Student: The target is an addiction module antidote protein of the HigA family, from Enterobacterales: MTKHNPPHAGEIIADIMEDLDIGIRELARALAVAPSSASHMVAGLTSITPEMAIKLSAVLGSTPAMWLRIQAAYDLDRAEKAVDLSVLNSRYKPEPL

The starting nanobody, numbered sequentially, is: QVQLVESGGGSVQAGGSLRLSCAASGYISSLYRIGWFRQAPGKEREGVAALLIEVGYTYYADSVKGRFTVSLDNAKNTVYLQMNSLKPEDTALYYCAAVSGYGRGRFRAENMDYWGQGTQVTVSA

Modelled complex:
Amino acid sequence: MTKHNPPHAGEIIADIMEDLDIGIRELARALAVAPSSASHMVAGLTSITPEMAIKLSAVLGSTPAMWLRIQAAYDLDRAEKAVDLSVLNSRYKPEPL
Amino acid sequence: QVQLVESGGGSVQAGGSLRLSCAASGYISSLYRIGWFRQAPGKEREGVAALLIEVGYTYYADSVKGRFTVSLDNAKNTVYLQMNSLKPEDTALYYCAAVSGYGRGRFRAENMDYWGQGTQVTVSA
Repeated sequence: MTKHNPPHAGEIIADIMEDLDIGIRELARALAVAPSSASHMVAGLTSITPEMAIKLSAVLGSTPAMWLRIQAAYDLDRAEKAVDLSVLNSRYKPEPL
Repeated sequence: QVQLVESGGGSVQAGGSLRLSCAASGYISSLYRIGWFRQAPGKEREGVAALLIEVGYTYYADSVKGRFTVSLDNAKNTVYLQMNSLKPEDTALYYCAAVSGYGRGRFRAENMDYWGQGTQVTVSA
């Protein structure tokens, strides 16, 4: 998943909600979560947990692994912009095969 | 750049079936959404069916639900539209279209980045 500017899972969920013409309340009902939980997820304010990934897979499709990969790609992109590699010691890194 | 080439159009009697193919010349996995539009003479281009590639979510216009199925073959870099129980009203020029960016809203023509040249489907009564 090496896409330029990987999306937060919430952005993808919002696109699906527009296709389905449903709002936060309908989504929350389908996922069996509080409306505030659904709202925070769609707004990109919370991470997709394994439990939520299973629920998303059951309700919207795809697989739990796919939803988790989307979250991981987003988190990694943001972390790469924040982590300072120049202060790290790579002495234990093995040579490529 | 992704290039899209449609095939599989043709003439069929009402009640028949056709399968359209859309071959992508670039990496289809670099696309966010891909699907099908159609345009009948004198009408605006309308979205028919689409796939969010990474997630696998499918969208269908109400007029084709239950009759059309969109699918993806990653190995062949190809998206299919299986059209069953065809009606004369399905007669149109069918286009494959795709977008590489997310957050584009509904599956609408103005939101697409790439277009094929179209393949004609004609359904006779």

Every structure and binding outcome here is computed rather than measured.

Student: The first variant changes binder Arg33 to Tyr and Arg104 to Tyr. Arg33 forms a salt bridge with target Asp19, and Arg104 grazes target Asp15. Gain or loss?

Tutor: A predicted loss, with no reliable pose. Removing positive charges beside acidic residues may be the cost.

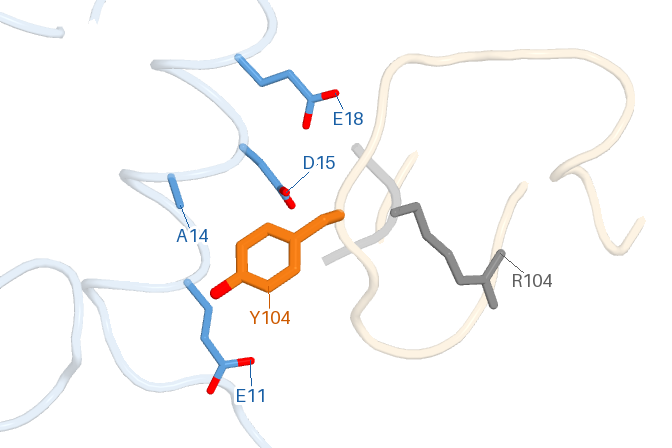
Arg104 to Tyr near target Asp15 and Glu18, with the old side chain gray, the new orange and target residues blue. Throughout, dashed lines are the polar contacts of just the one model drawn; only those that persist from model to model count as bonds in the text.

Student: Next are Gly105 to Asn and Phe107 to Pro, in CDR3. The glycine brushes target Asp15 and Glu18, the phenylalanine Asp19. How does this compare with the running best, our starting design?

Tutor: It is predicted to bind worse, and its placement is uncertain. Such faint contacts explain little, though proline might distort the loop.

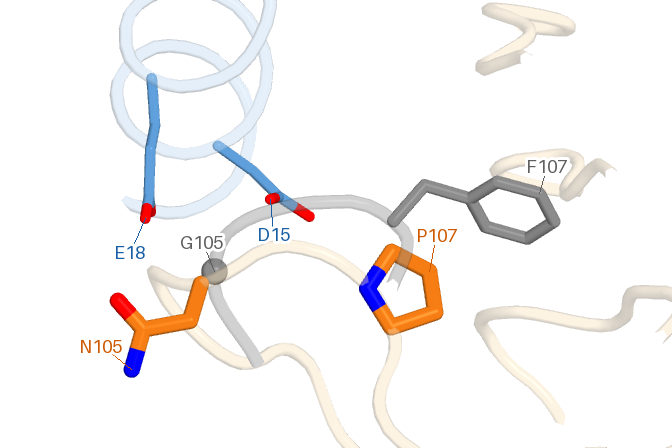
Gly105 to Asn and Phe107 to Pro, with target Asp15 and Glu18.

Student: Glu54 in CDR2 lightly touches target Lys3, Met66 and Ile70. What do Glu54 to Met and Arg104 to Lys do to the interaction?

Tutor: Nothing notable in the prediction. Met54 rests against target Pro7 and Ile70, suggesting room for a nonpolar side chain, while Lys104 makes no lasting contact.

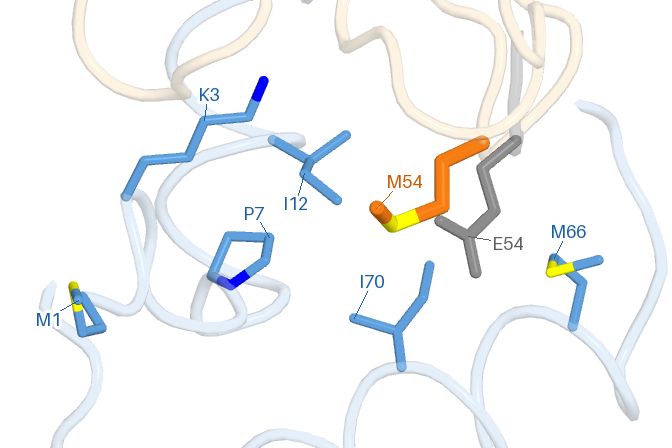
Glu54 to Met, with target Pro7, Met66 and Ile70.

Student: Val55 sits against target Ile12 and Trp67, and its backbone hydrogen-bonds to Ser62. With Glu54 to Asn and Val55 to Ser, would binding get stronger?

Tutor: No, it is expected to weaken greatly, with no trustworthy pose. Serine probably covers that hydrophobic patch poorly, though Asn54 may contribute.

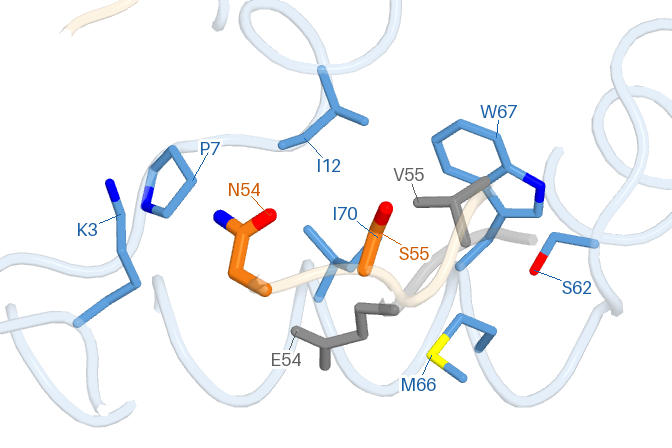
Glu54 to Asn and Val55 to Ser, with target Ile12, Ser62 and Trp67.

Student: Tyr32 in CDR1 leans on target Asp15 and hydrogen-bonds to it. Would a variant with Tyr32 to Phe and Glu54 to Gly beat the running best?

Tutor: Probably not; they come out even. Phe32 keeps the packing without the hydrogen bond, Gly54 just reaches target Met66, and binder Tyr102 trades target Glu11 for Ile12. The hydroxyl seems dispensable.

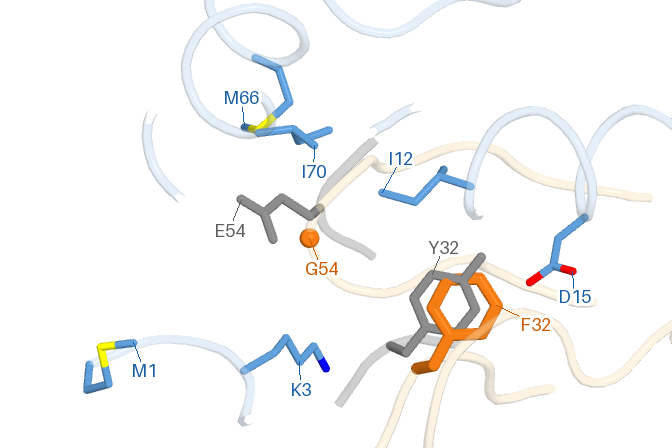
Tyr32 to Phe and Glu54 to Gly, with target Asp15 and Met66.

Student: Tyr102 lies against target Pro7 and Glu11 and hydrogen-bonds to the Asn5 backbone. Are Tyr32 to Leu and Tyr102 to Ser a gain or a loss?

Tutor: A computed loss, without a dependable pose. Shrinking both rings may give up too much contact.

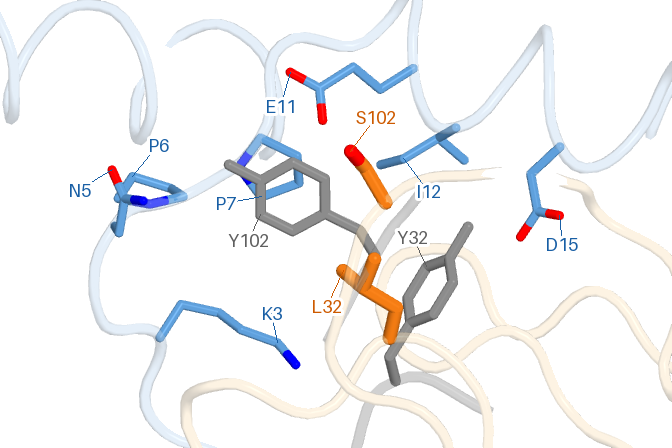
Tyr32 to Leu and Tyr102 to Ser, with target Asn5, Pro7, Glu11 and Asp15.

Student: How do Arg33 to Asn and Val55 to Tyr compare, at the bridge to target Asp19 and the patch around Trp67?

Tutor: Predicted binding is far worse, and no convincing pose emerges. Asparagine cannot form the salt bridge, and tyrosine may be too bulky for the valine's place.

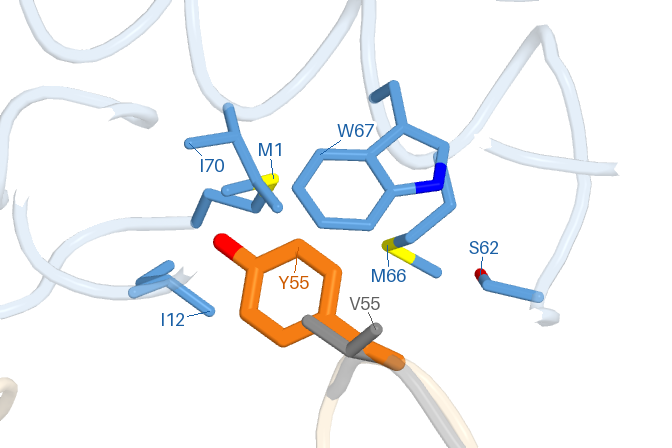
Val55 to Tyr, laid onto the earlier pose, with target Ile12 and Trp67.

Student: Back to the tyrosines on target Asp15 and Pro7. What do Tyr32 to Val and Tyr102 to Asp do?

Tutor: They loosen the modelled interaction and leave the pose unresolved. Again both rings go together, so neither mutation can be blamed alone.

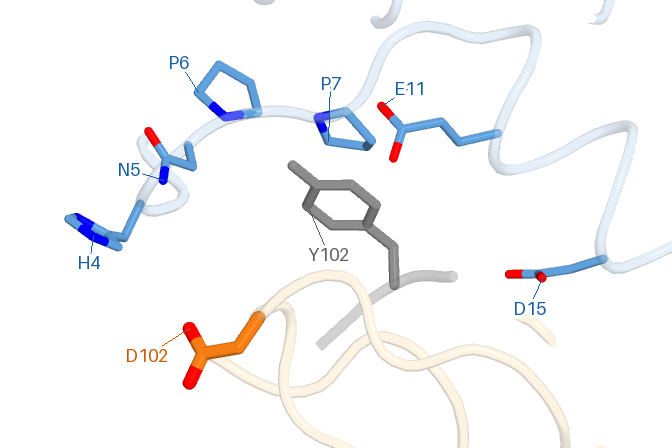
Tyr102 to Asp, laid onto the earlier pose, with target Asn5, Pro7 and Glu11.

Student: Leu52 rests on target Ile16. Would Leu52 to Phe, with Tyr32 to Arg beside target Asp15, strengthen binding?

Tutor: No, predicted binding stays about the same. Phe52 covers target Asp15 and Ile16, while Arg32 only skims Lys3. Binder Tyr57, Tyr102 and Phe107 gain contacts with target Leu60, Ile12 and Asp19, respectively, perhaps offsetting the lost tyrosine.

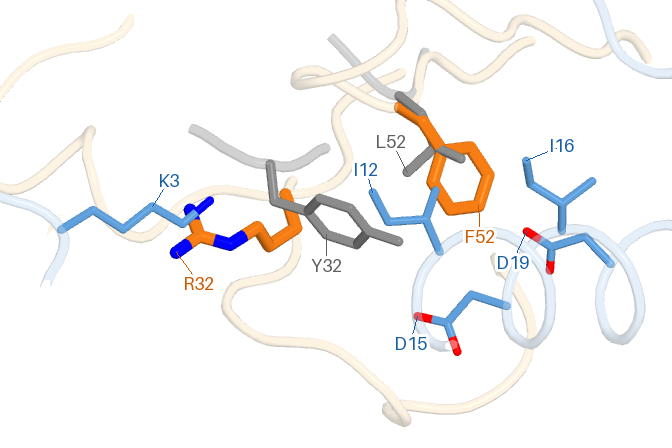
Tyr32 to Arg and Leu52 to Phe, with target Lys3, Asp15 and Ile16.

Student: Tyr57 also rests on target Ile16, and Gly101 has no stable contact. Would Tyr57 to His with Gly101 to Pro beat the running best?

Tutor: Most likely, yes, and it becomes the running best. His57 keeps target Ile16 and adds packing and a hydrogen bond with Asp19; Pro101 brushes target His4 and Asn5. The pose shifts: binder Tyr32 gains target Pro7 and Ile12, and Arg106 bridges to target Glu18, while Val55 loses its hydrogen bond and Tyr102 leaves target Pro7 and Glu11. The new polar contacts could help, as could a stiffer CDR3.

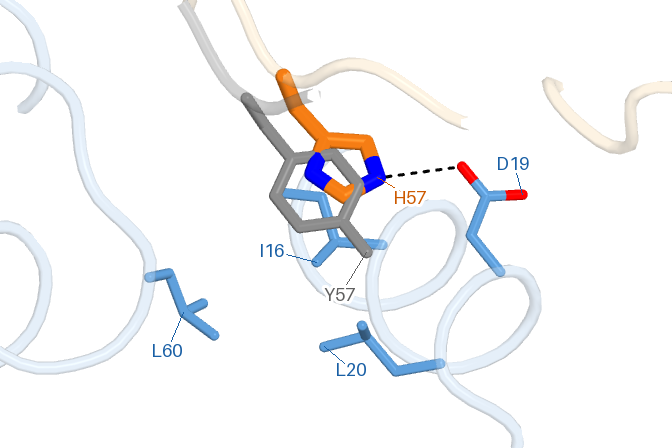
Tyr57 to His, with target Ile16, Asp19 and Leu20.

Student: Leu31 now makes a backbone hydrogen bond to target Lys3. Are Leu31 to Tyr and His57 to Phe a gain or a loss?

Tutor: A large predicted loss, with no credible pose. Phenylalanine cannot keep histidine's hydrogen bond to target Asp19, but position 31 could matter too.

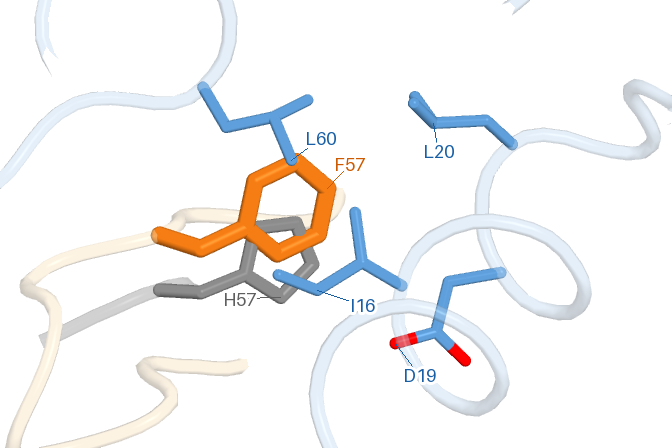
His57 to Phe, with target Ile16, Asp19 and Leu20.

Student: Gly105 grazes target Asp15, and Arg108 bridges to target Glu18. How do Gly105 to Arg and Arg108 to Tyr compare with the running best?

Tutor: Predicted binding is comparable. Arg105 forms salt bridges with target Glu11 and Asp15, while Tyr108 hardly reaches Glu18. The gained and lost charge pairs may cancel.

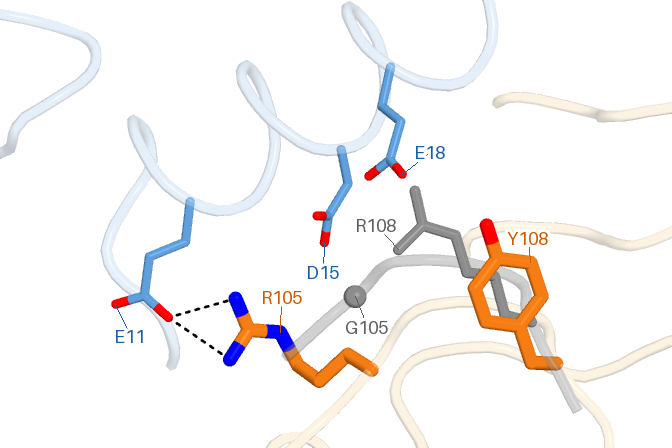
Gly105 to Arg and Arg108 to Tyr, with target Glu11, Asp15 and Glu18.

Student: What do Leu31 to Ile and His57 to Arg do, at the residues bonded to target Lys3 and Asp19?

Tutor: They greatly loosen the predicted interaction, leaving no settled pose. Arginine may fit poorly against target Ile16 despite its charge, or the change from Leu31 may be responsible.

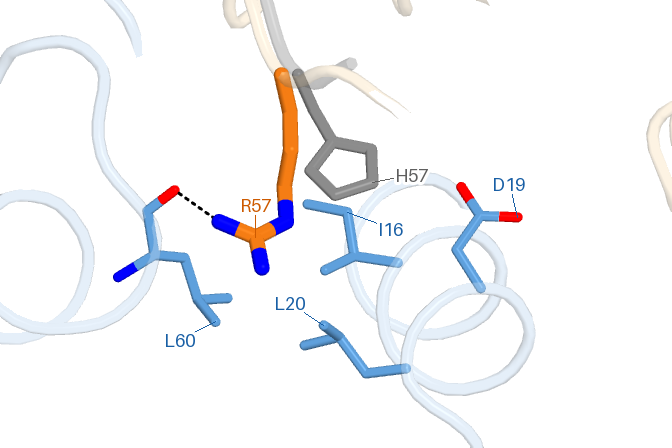
His57 to Arg, with target Ile16, Asp19 and Leu20.

Student: Tyr32 now contacts target Pro7, Ile12 and Asp15, and Arg104 has no steady partner. Would Tyr32 to Arg with Arg104 to Asn strengthen binding?

Tutor: Yes, in the prediction, and both mutations are carried forward. Arg32 packs against target Pro7 and bridges to Glu11 and Asp15; Asn104 still has no partner. The shifted pose may let Arg32 reach acids it missed earlier, though its effect isn't isolated.

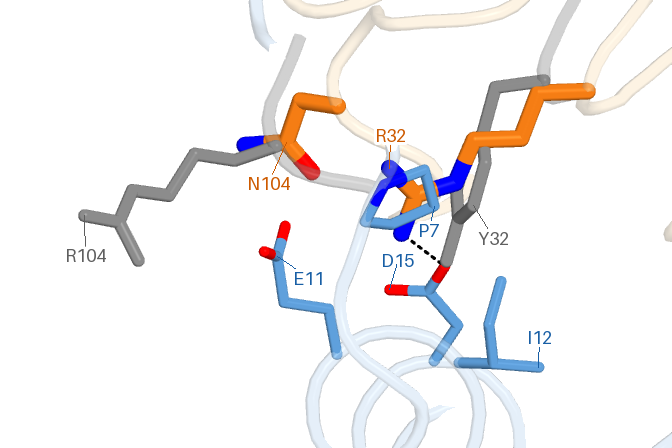
Tyr32 to Arg and Arg104 to Asn, with target Pro7, Glu11 and Asp15.

Student: Would Arg33 to Gln with Leu52 to Asn, at the contacts with target Asp19 and Ile16, beat the running best?

Tutor: Probably not; it falls far short, with no reliable pose. It removes a charge pair and puts a polar group against isoleucine, and either could be costly.

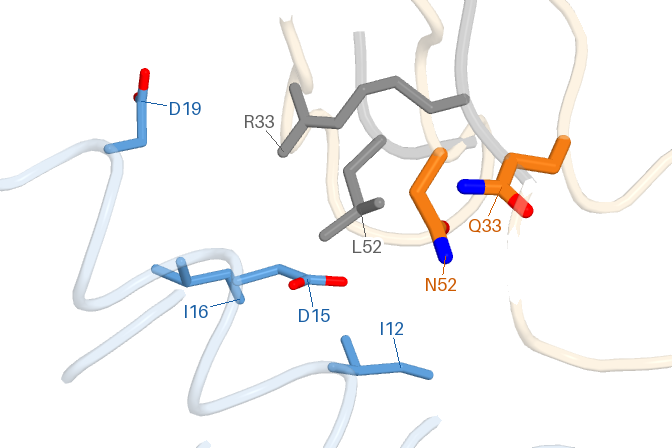
Arg33 to Gln and Leu52 to Asn, with target Ile16 and Asp19.

Student: Glu54 now skims target Ile12, Ser62 and Met66, while Tyr102 lies on target His4 and Pro6. Are Glu54 to Ile and Tyr102 to Asp a gain or a loss?

Tutor: A predicted gain, giving a new running best. Ile54 nestles against target Ile12 and Ile70, and Asp102 hydrogen-bonds to the target backbone at His4 and Asn5. Binder Asp102 and Pro101 both pack against His4, while Arg32 leaves target Pro7. Isoleucine plausibly suits the hydrophobic patch, and a carboxylate suits backbone NH groups. Asp102 appeared in an earlier losing variant, so its neighbours or the pose probably matter.

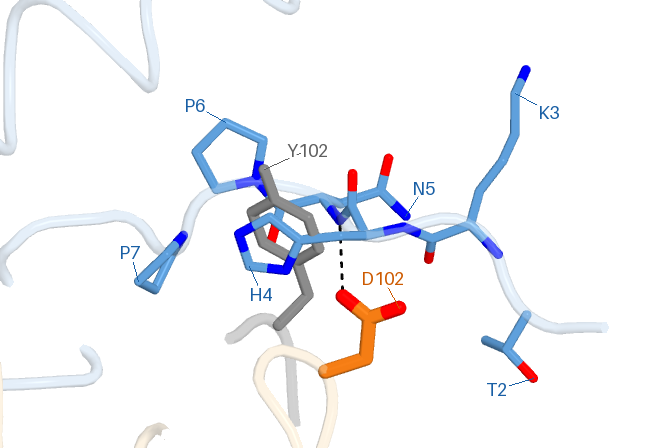
Tyr102 to Asp, with target His4, Asn5 and Pro6.

Student: Arg106 and Arg108 both bridge to target Glu18. How do Arg106 to Thr and Arg108 to Tyr compare with the running best?

Tutor: The variant is predicted to bind worse. Both new residues touch Glu18, and Tyr108 hydrogen-bonds to it, but neutral contacts apparently don't replace the salt bridges.

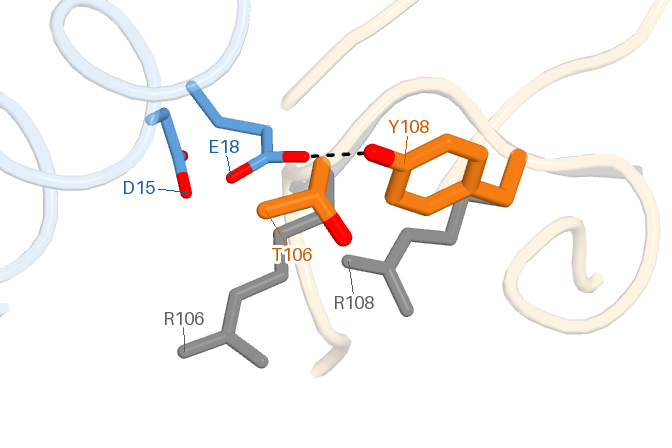
Arg106 to Thr and Arg108 to Tyr, with target Asp15 and Glu18.

Student: Leu52 covers target Asp15 and Ile16, and Arg106 pairs with target Glu18. What do Leu52 to Met and Arg106 to Lys do?

Tutor: The modelled interaction holds about level. Met52 keeps target Ile16, and Lys106 still touches target Glu18 but bridges to Asp15. Binder Arg32 regains target Pro7, while Ile54 loses target Ile12. Keeping the nonpolar character and the charge seems sufficient.

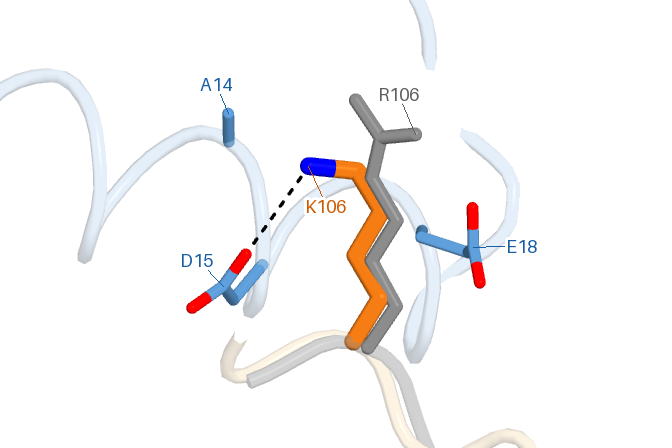
Arg106 to Lys, with target Asp15 and Glu18.

Student: Which design is best overall?

Tutor: The one carrying Tyr32 to Arg, Glu54 to Ile, Tyr57 to His, Gly101 to Pro, Tyr102 to Asp and Arg104 to Asn. It is predicted to bind far better than the start, with moderate confidence in its interface: QVQLVESGGGSVQAGGSLRLSCAASGYISSLRRIGWFRQAPGKEREGVAALLIIVGHTYYADSVKGRFTVSLDNAKNTVYLQMNSLKPEDTALYYCAAVSPDGNGRFRAENMDYWGQGTQVTVSA

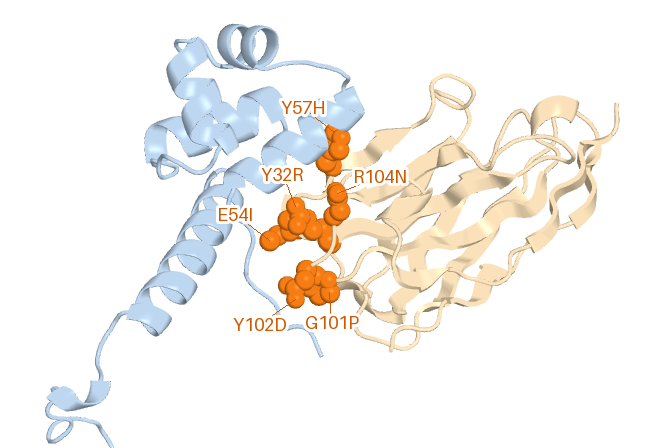
The final complex, target pale blue and binder pale orange, with side chains that differ from the start as orange spheres.

Student: What does this target want from a binder?

Tutor: The predictions favor positive charges along its acidic helix: binder Arg32 against target Glu11 and Asp15, Arg33 against Asp19, and Arg106 and Arg108 against Glu18, with lysine tolerated at 106.

They also favor nonpolar side chains at binder positions 52, 54 and 55, covering target Ile12, Ile16, Trp67 and Ile70. Binder His57 packs against target Ile16 and Leu20 while hydrogen-bonding to Asp19, which binder Tyr59 also touches. Binder Pro101 and Asp102 hold the target's N-terminal loop around His4.

They disfavor neutralizing Arg33, removing both charges facing target Glu18, putting small polar residues at 52 or 55 or a bulky ring at 55, and replacing Leu31 and His57 together. Since the mutations come in pairs, each single-position preference remains an inference.